# Mutating a nanobody against an EFTu-like domain

The target is the translation elongation factor EFTu-like domain-containing protein of Candidatus Kerfeldbacteria.

Target sequence: MGIQGGNLEDFRGKVIKVFNHIRCVGIEVKKGTLNKGDILMFVKDGSLSLRNPKVYKYTQRIDSIEIDHQPVDKVEKRQRCGVKINIPIPGTLPPNGAVVTRVPAG

Starting nanobody, numbered sequentially: EVQLQASGGGLVQAGGSLRLSCAASRSLSEFVSLGWYRQAPGKQRELVASIDYFGDTEYPDSVKGRFAISRDNAENTVYLQMNSLKPEDTAVYYCNTIDRVGRQFWGQGTQVTVSS

A model of the two together, with the target as the first chain:
Amino acid sequence: MGIQGGNLEDFRGKVIKVFNHIRCVGIEVKKGTLNKGDILMFVKDGSLSLRNPKVYKYTQRIDSIEIDHQPVDKVEKRQRCGVKINIPIPGTLPPNGAVVTRVPAG
Amino acid sequence: EVQLQASGGGLVQAGGSLRLSCAASRSLSEFVSLGWYRQAPGKQRELVASIDYFGDTEYPDSVKGRFAISRDNAENTVYLQMNSLKPEDTAVYYCNTIDRVGRQFWGQGTQVTVSS
């Protein structure tokens, strides 16, 4: 069967802080659970351009997650974590308010 | 495919109010963001209001406190309540949705004209 599982559909998070000098973002988990190894999509409407309003979108596998500077394997609902973003300078990190979803493997 | 039908525009006196509606052909829960944009003649299209999956809203300073975006998930409809309208708010207004993989969908525009 195609990609239509419950565990594939219902992670939602939000970028709450951008740490540009260390290339990390802070994510608050709003729904579901974030797990080490998940592939995340970051989407923000209207974030960059008024001329052809451009959606920010970026996808990355998350291989390390920190809470309070401690590595963790899992982040639960209502928790906040730090995630390293592999976009090299001068690329734009996911902005504050970006919605974070889990992308199905495949 | 996502179809969006915007309506509710019209002519209104300065200081008046107007409510725009945007009906979607899909459940609003499929989208990470819903929004309204506007474009005046000779100007670039600009964000007017957005509401994300969690209900958090954003507005530019030019409309903050006067405009309110909301949604009705049961009716698959997004609204823009526009109060204290000014001639500078005159524009074509477009609704917009973004799905969880970043695809954008746009409605037809609806004209709002604010006379002094």
């Amino acid at each position: 069967m195609g990609i239509q599982g419950g565990n594939l559909e219902d992670f939602r998070g939000k970028v709450i802080k951008v740490f540009n000098h260390i290339r990390c973002v802070g994510i608050e988990v709003k729904k579901g659970t974030l797990n080490k190894g998940d592939i995340l999509m970051f989407v923000k409407d209207g974030s960059l351009s008024l001329r052809n309003p451009k959606v920010y979108k970026y996808t990355q596998r998350i291989d390390s997650i920190e809470i309070d500077h401690q590595p963790v394997d899992k982040v639960e609902k209502r928790q906040r974590c730090g995630v390293k973003i592999n976009i090299p300078i001068p690329g734009t990190l996911p902005p504050n308010g970006a919605v974070v979803t889990r992308v199905p493997a495949g | 495919e996502v179809q969006l039908q915007a309506s509710g525009g019209g002519l209104v006196q300065a200081g008046g109010s107007l409510r725009l509606s945007c009906a979607a052909s899909r459940s609003l829960s499929e989208f990470v963001s819903l929004g309204w944009y506007r474009q005046a003649p000779g100007k670039q299209r600009e964000l007017v209001a957005s509401i994300d999956y969690f209900g958090d809203t954003e507005y530019p300073d030019s409309v903050k406190g006067r405009f309110a975006i909301s949604r009705d998930n049961a009716e698959n409809t997004v609204y823009l309540q526009m109060n204290s309208l000014k001639p500078e708010d005159t524009a074509v207004y477009y609704c917009n949705t973004i799905d969880r993989v970043g695809r954008q969908f746009w409605g037809q525009g609806t004209q709002v004209t604010v006379s002094s």

Every structure and outcome here is computed rather than measured, and real binding may differ.

## 1. I98V

Is I98V, in CDR3, predicted to improve binding?

Result: Yes, and this candidate becomes the incumbent. Isoleucine touches target D45 and V55; the shorter valine keeps only V55. Binder S33 now rests against D45, while binder Y53 loses its hydrogen bond to target K31. Less bulk may let the surfaces settle together.

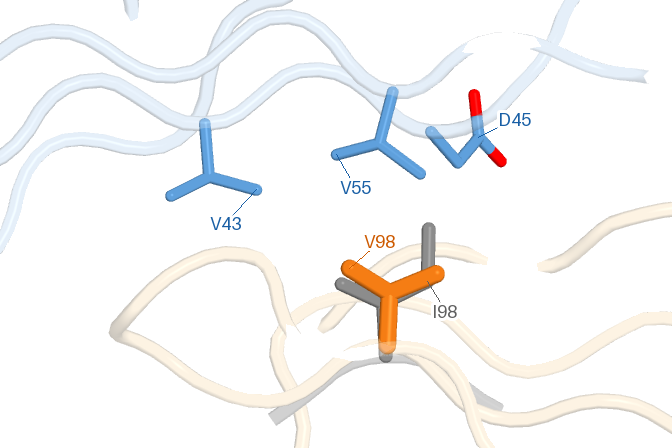
I98V beside target V43, D45 and V55, with the old side chain gray, the new orange and target residues blue. Throughout, dashed lines are the polar contacts of just the one model drawn; the discussion ignores those that don't recur across predictions.

## 2. S29V, S50G, D52E

Which is predicted to bind more tightly, the incumbent or the S29V, S50G, D52E candidate?

Result: The incumbent, by far. Both serines only graze the target, but CDR2's D52 forms a salt bridge with target K14. Glutamate's extra length might spoil that geometry, though the candidate has no reliable pose to inspect.

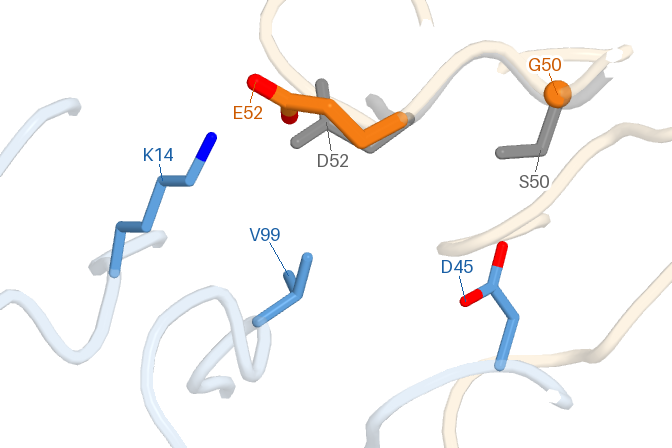
D52E and S50G laid onto the earlier pose, with target K14, D45 and V99.

## 3. V101D

Does V101D make the nanobody bind better in the model?

Result: No, predicted binding stays about the same. This CDR3 position exchanges contact with target M41 for a backbone hydrogen bond to target K57, apparently an even trade. The incumbent stays.

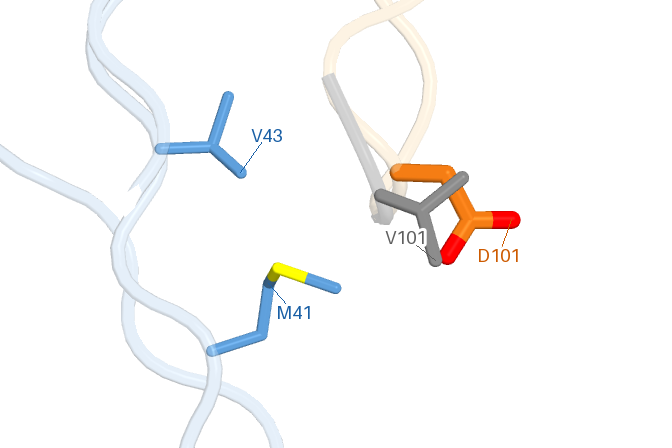
V101D with target M41 and V43.

## 4. S29K, F54I, R100K

Should S29K, F54I and R100K go into affinity maturation?

Result: No; they are predicted to undermine binding severely, leaving no dependable pose. In the incumbent, CDR2's F54 lies against target R12, G13, K14, K30 and V99. Branched isoleucine may cover that patch poorly, but the three mutations cannot be separated.

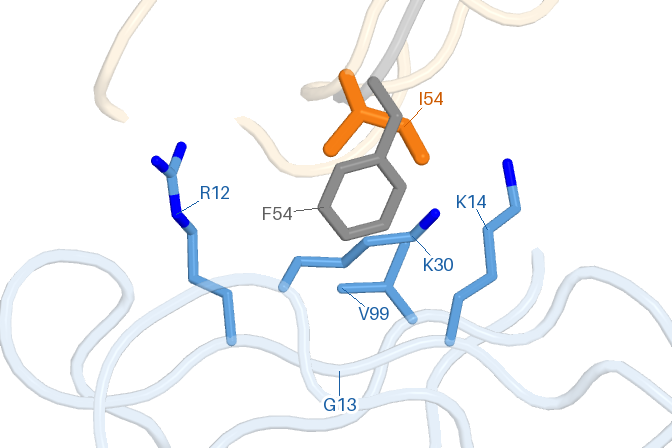
F54I with target R12, G13, K14, K30 and V99.

## 5. Q104K

Is Q104K, in CDR3, expected to improve binding?

Result: No, it looks roughly neutral and is set aside. Lysine keeps glutamine's contact with target V55, adding a salt bridge to target D45 and a hydrogen bond to target P53's backbone. D45 also gains hydrogen bonds from binder Y37 and N96 but loses binder S33, so gains and losses may cancel.

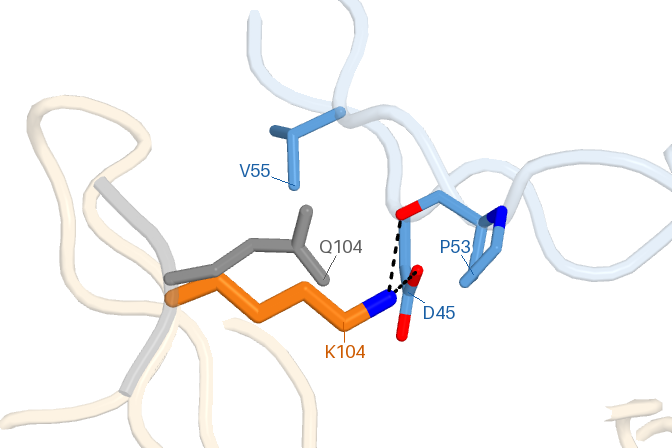
Q104K with target D45, P53 and V55.

## 6. D52Y

Compare D52Y with the incumbent: which does the model favor?

Result: The incumbent, by a wide margin. Tyrosine removes the charge paired with target K14, and no trustworthy pose emerges. Since D52E keeps the charge and its candidate also fares badly, size may matter too.

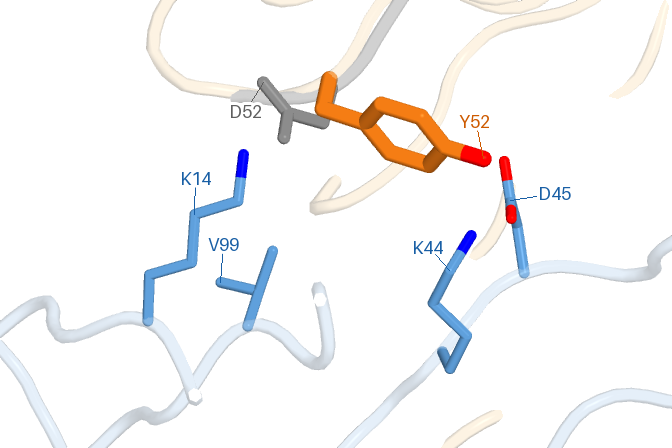
D52Y laid onto the earlier pose, with target K14, K44, D45 and V99.

## 7. S29D, V98I, R100D

Do S29D, V98I and R100D make the nanobody bind better?

Result: No, predicted binding is far worse. Binder S29 and R100 both lie near target R12, so aspartates there look attractive, yet no convincing pose forms. V98I also undoes the earlier gain, but the contacts do not explain so large a drop.

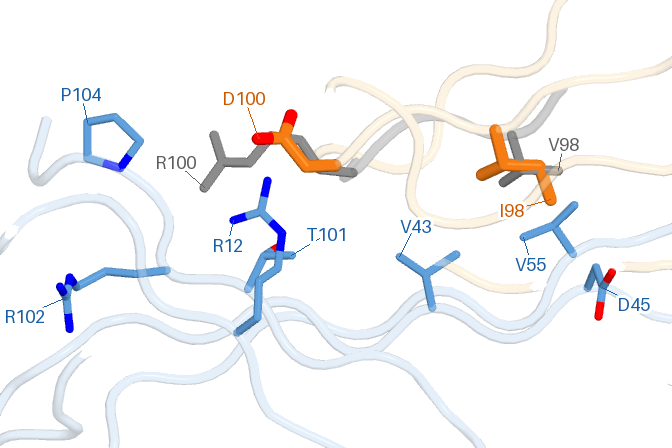
R100D and V98I with target R12, D45, V55 and T101.

## 8. S50D, F54L, E58K

Should the CDR2 mutations S50D, F54L and E58K be carried forward?

Result: No; they are predicted to weaken binding. The nanobody docks differently. Its D50 gains a salt bridge to target K57, but K58 loses glutamate's bridge to target K44, and L54 leaves phenylalanine's broad patch for target K54. One new ion pair apparently cannot repay those losses.

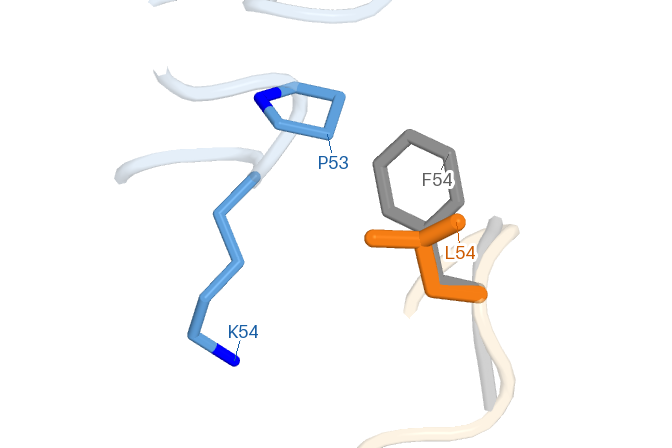
F54L with target P53 and K54, the old binder laid onto the new pose.

## 9. D56N, D99Y, R100K

Are D56N, D99Y and R100K predicted to improve binding?

Result: No, they make it much worse, and the pose changes. Uncharged N56 loses aspartate's salt bridge to target K14, instead meeting target K54 and the backbone of target P53. Binder Y99 finds no stable partner, and K100 leaves target T101 to brush D45. Losing the bridge plausibly contributes.

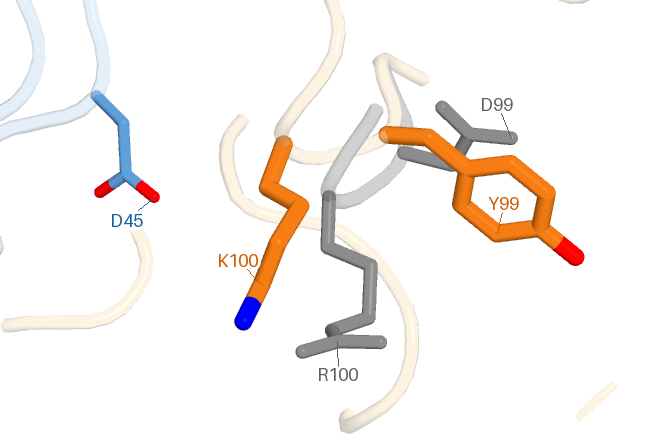
R100K and D99Y with target D45, the old binder laid onto the new pose.

## 10. R100L, V101D, Q104K

Which should bind more tightly in the model, the incumbent or the R100L, V101D, Q104K candidate?

Result: The candidate, which becomes the incumbent. Leucine removes a positive charge beside target R12 and lightly touches R12 and target M41, V43, V99 and T101. Binder D101 makes a backbone hydrogen bond to target K57, and K104 rests on target V55.

The pose shifts: binder Y53 gains a hydrogen bond to R12 and contact with V99, F54 leaves R12, and the salt bridges of D52 and E58 disappear. V101D and Q104K are each neutral alone, so relieving repulsion with a nonpolar residue may be the cause, but R100L is never tested separately.

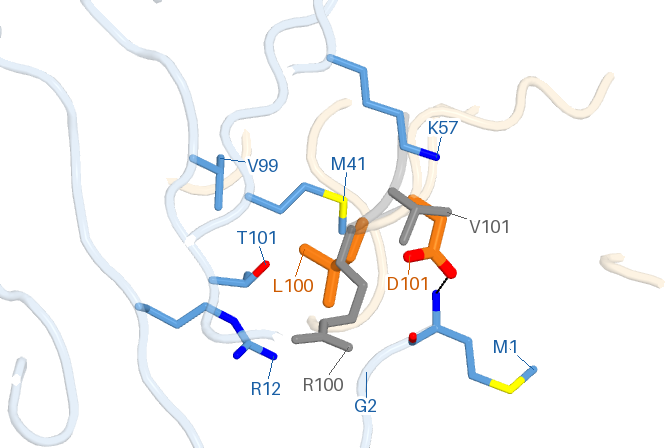
R100L and V101D with target R12, M41, K57, V99 and T101.

## 11. G102R

Does G102R, in CDR3, make the nanobody bind better?

Result: No, it is predicted to bind far worse, without a credible pose. Glycine just skims target V43 and V55. A long side chain may not fit there, or the loop may need glycine's flexibility.

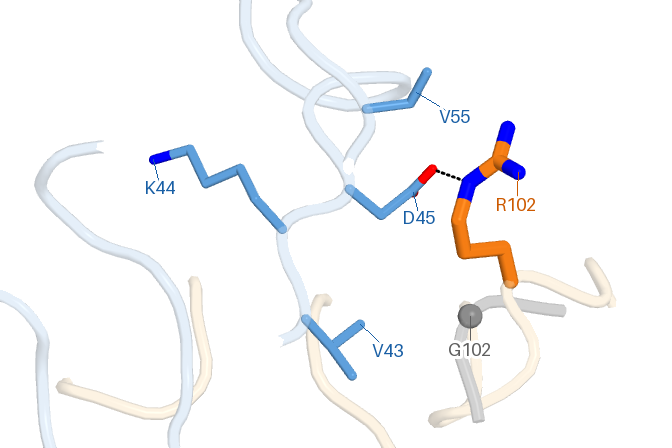
G102R with target V43, K44, D45 and V55.

## 12. D52N, Y53D, Y59V

Should D52N, Y53D and Y59V go into affinity maturation?

Result: No; predicted binding falls sharply and the pose becomes uncertain. Binder D52 and Y59 have only glancing contacts in the incumbent, whereas Y53 hydrogen-bonds to target R12 and lies against it and target V99. Losing that ring is a plausible cause, though D52N may share the blame.

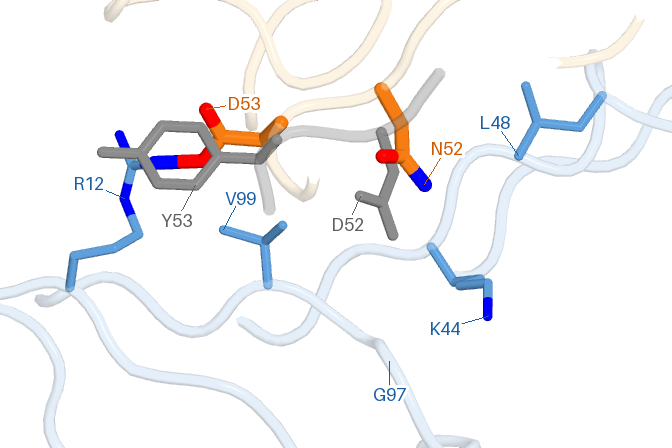
Y53D and D52N with target R12, K44, G97 and V99.

## 13. D101R

Is D101R expected to improve binding?

Result: No, it is roughly neutral, so aspartate stays. Arginine adds contact with target M41 and keeps the backbone hydrogen bond to target K57. That bond needs no particular side chain, which may explain why reversing the charge matters little.

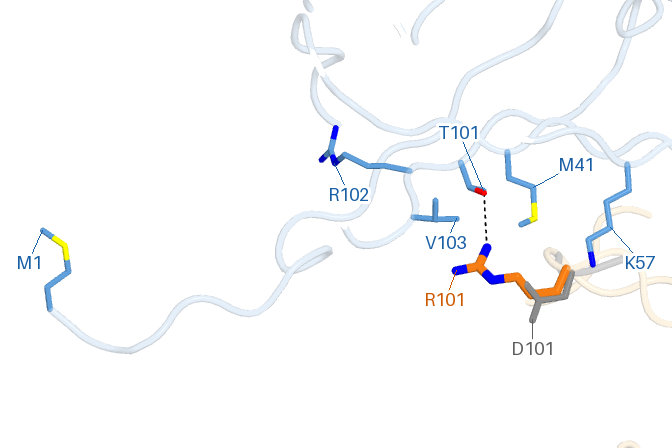
D101R with target M41 and K57.

## 14. L34M, E58D, L100F

Compare the L34M, E58D, L100F candidate with the incumbent: which is predicted to bind more tightly?

Result: The incumbent. Binder position 34 has no lasting target contact either way. The shorter D58 loosens its hold on target L48, while F100 presses more closely than leucine on target V43, V99 and T101. Closer packing evidently does not rescue this combination.

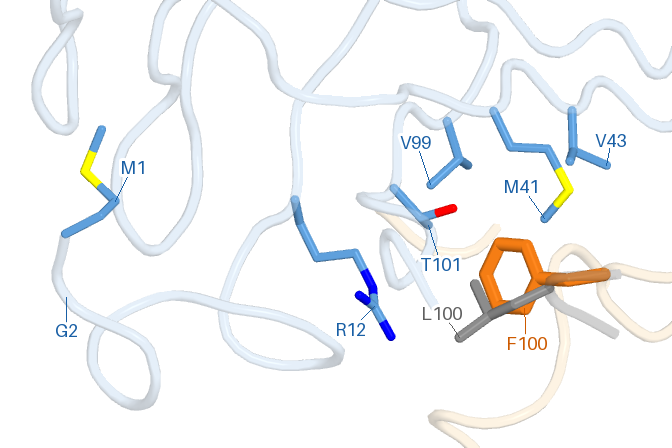
L100F with target M41, V43, V99 and T101.

## 15. V32I, D56G, G102Y

Do V32I, D56G and G102Y make the nanobody bind better?

Result: No, predicted binding drops steeply. Binder Y102 makes extensive contact around target V43 and V55, including hydrogen bonds to the target backbone, but the pose shifts. CDR1's I32 leaves target V43 and V99 for D45, G56 loses the bridge to target K14, and binder V98 and K104 lift off V55. As with arginine, bulk at 102 may displace the loop.

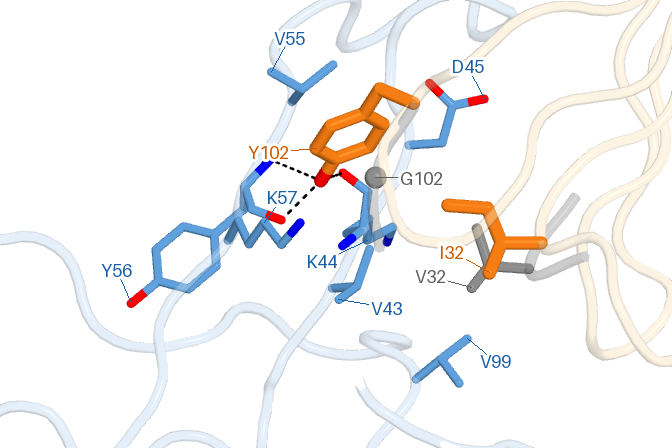
G102Y and V32I with target V43, K44, D45, V55 and V99.

## 16. V98W

Should V98W be carried forward?

Result: No; it is predicted to undermine binding badly, and no reliable pose remains. Valine sits against target D45 and V55 in the incumbent. Its advantage over both isoleucine and tryptophan suggests a tight space.

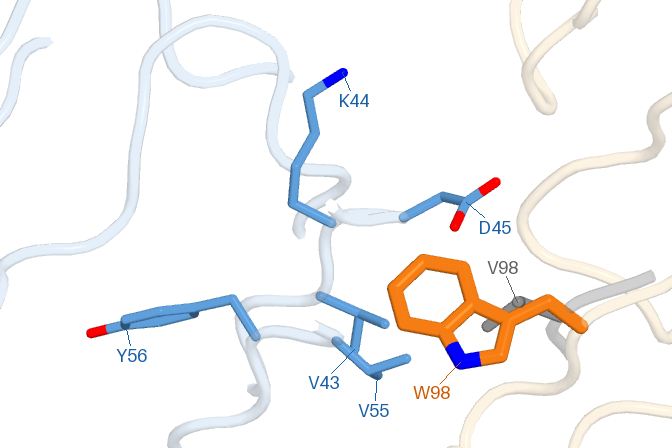
V98W with target V43, D45 and V55.

## What this target wants

The best design is candidate 10, carrying I98V, R100L, V101D and Q104K. It is predicted to bind far better than the start, with a confidently modelled interface.

Its sequence: EVQLQASGGGLVQAGGSLRLSCAASRSLSEFVSLGWYRQAPGKQRELVASIDYFGDTEYPDSVKGRFAISRDNAENTVYLQMNSLKPEDTAVYYCNTVDLDGRKFWGQGTQVTVSS

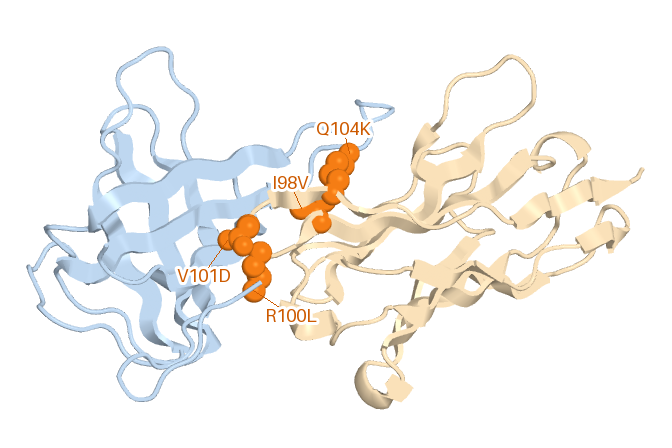
The final complex, target pale blue and binder pale orange, with side chains that differ from the start as orange spheres.

The predictions favor a compact CDR3 against target V43, D45 and V55: valine at 98, glycine at 102 and, less certainly, leucine at 100 near target R12. Positions 101 and 104 appear more tolerant.

In CDR2, they favor aromatic Y53 and F54 over the target patch from R12 to K14 and V99, acidic D56 opposite target K14, and E58 reaching target L48, although these are only ever changed alongside other mutations. In CDR1, the best design keeps small, nonpolar V32 on target V43 and V99, and S33 hydrogen-bonded to target D45.

The predictions argue against bulk at 98 or 102, replacing D52, and gaining new contacts at the cost of the established pose.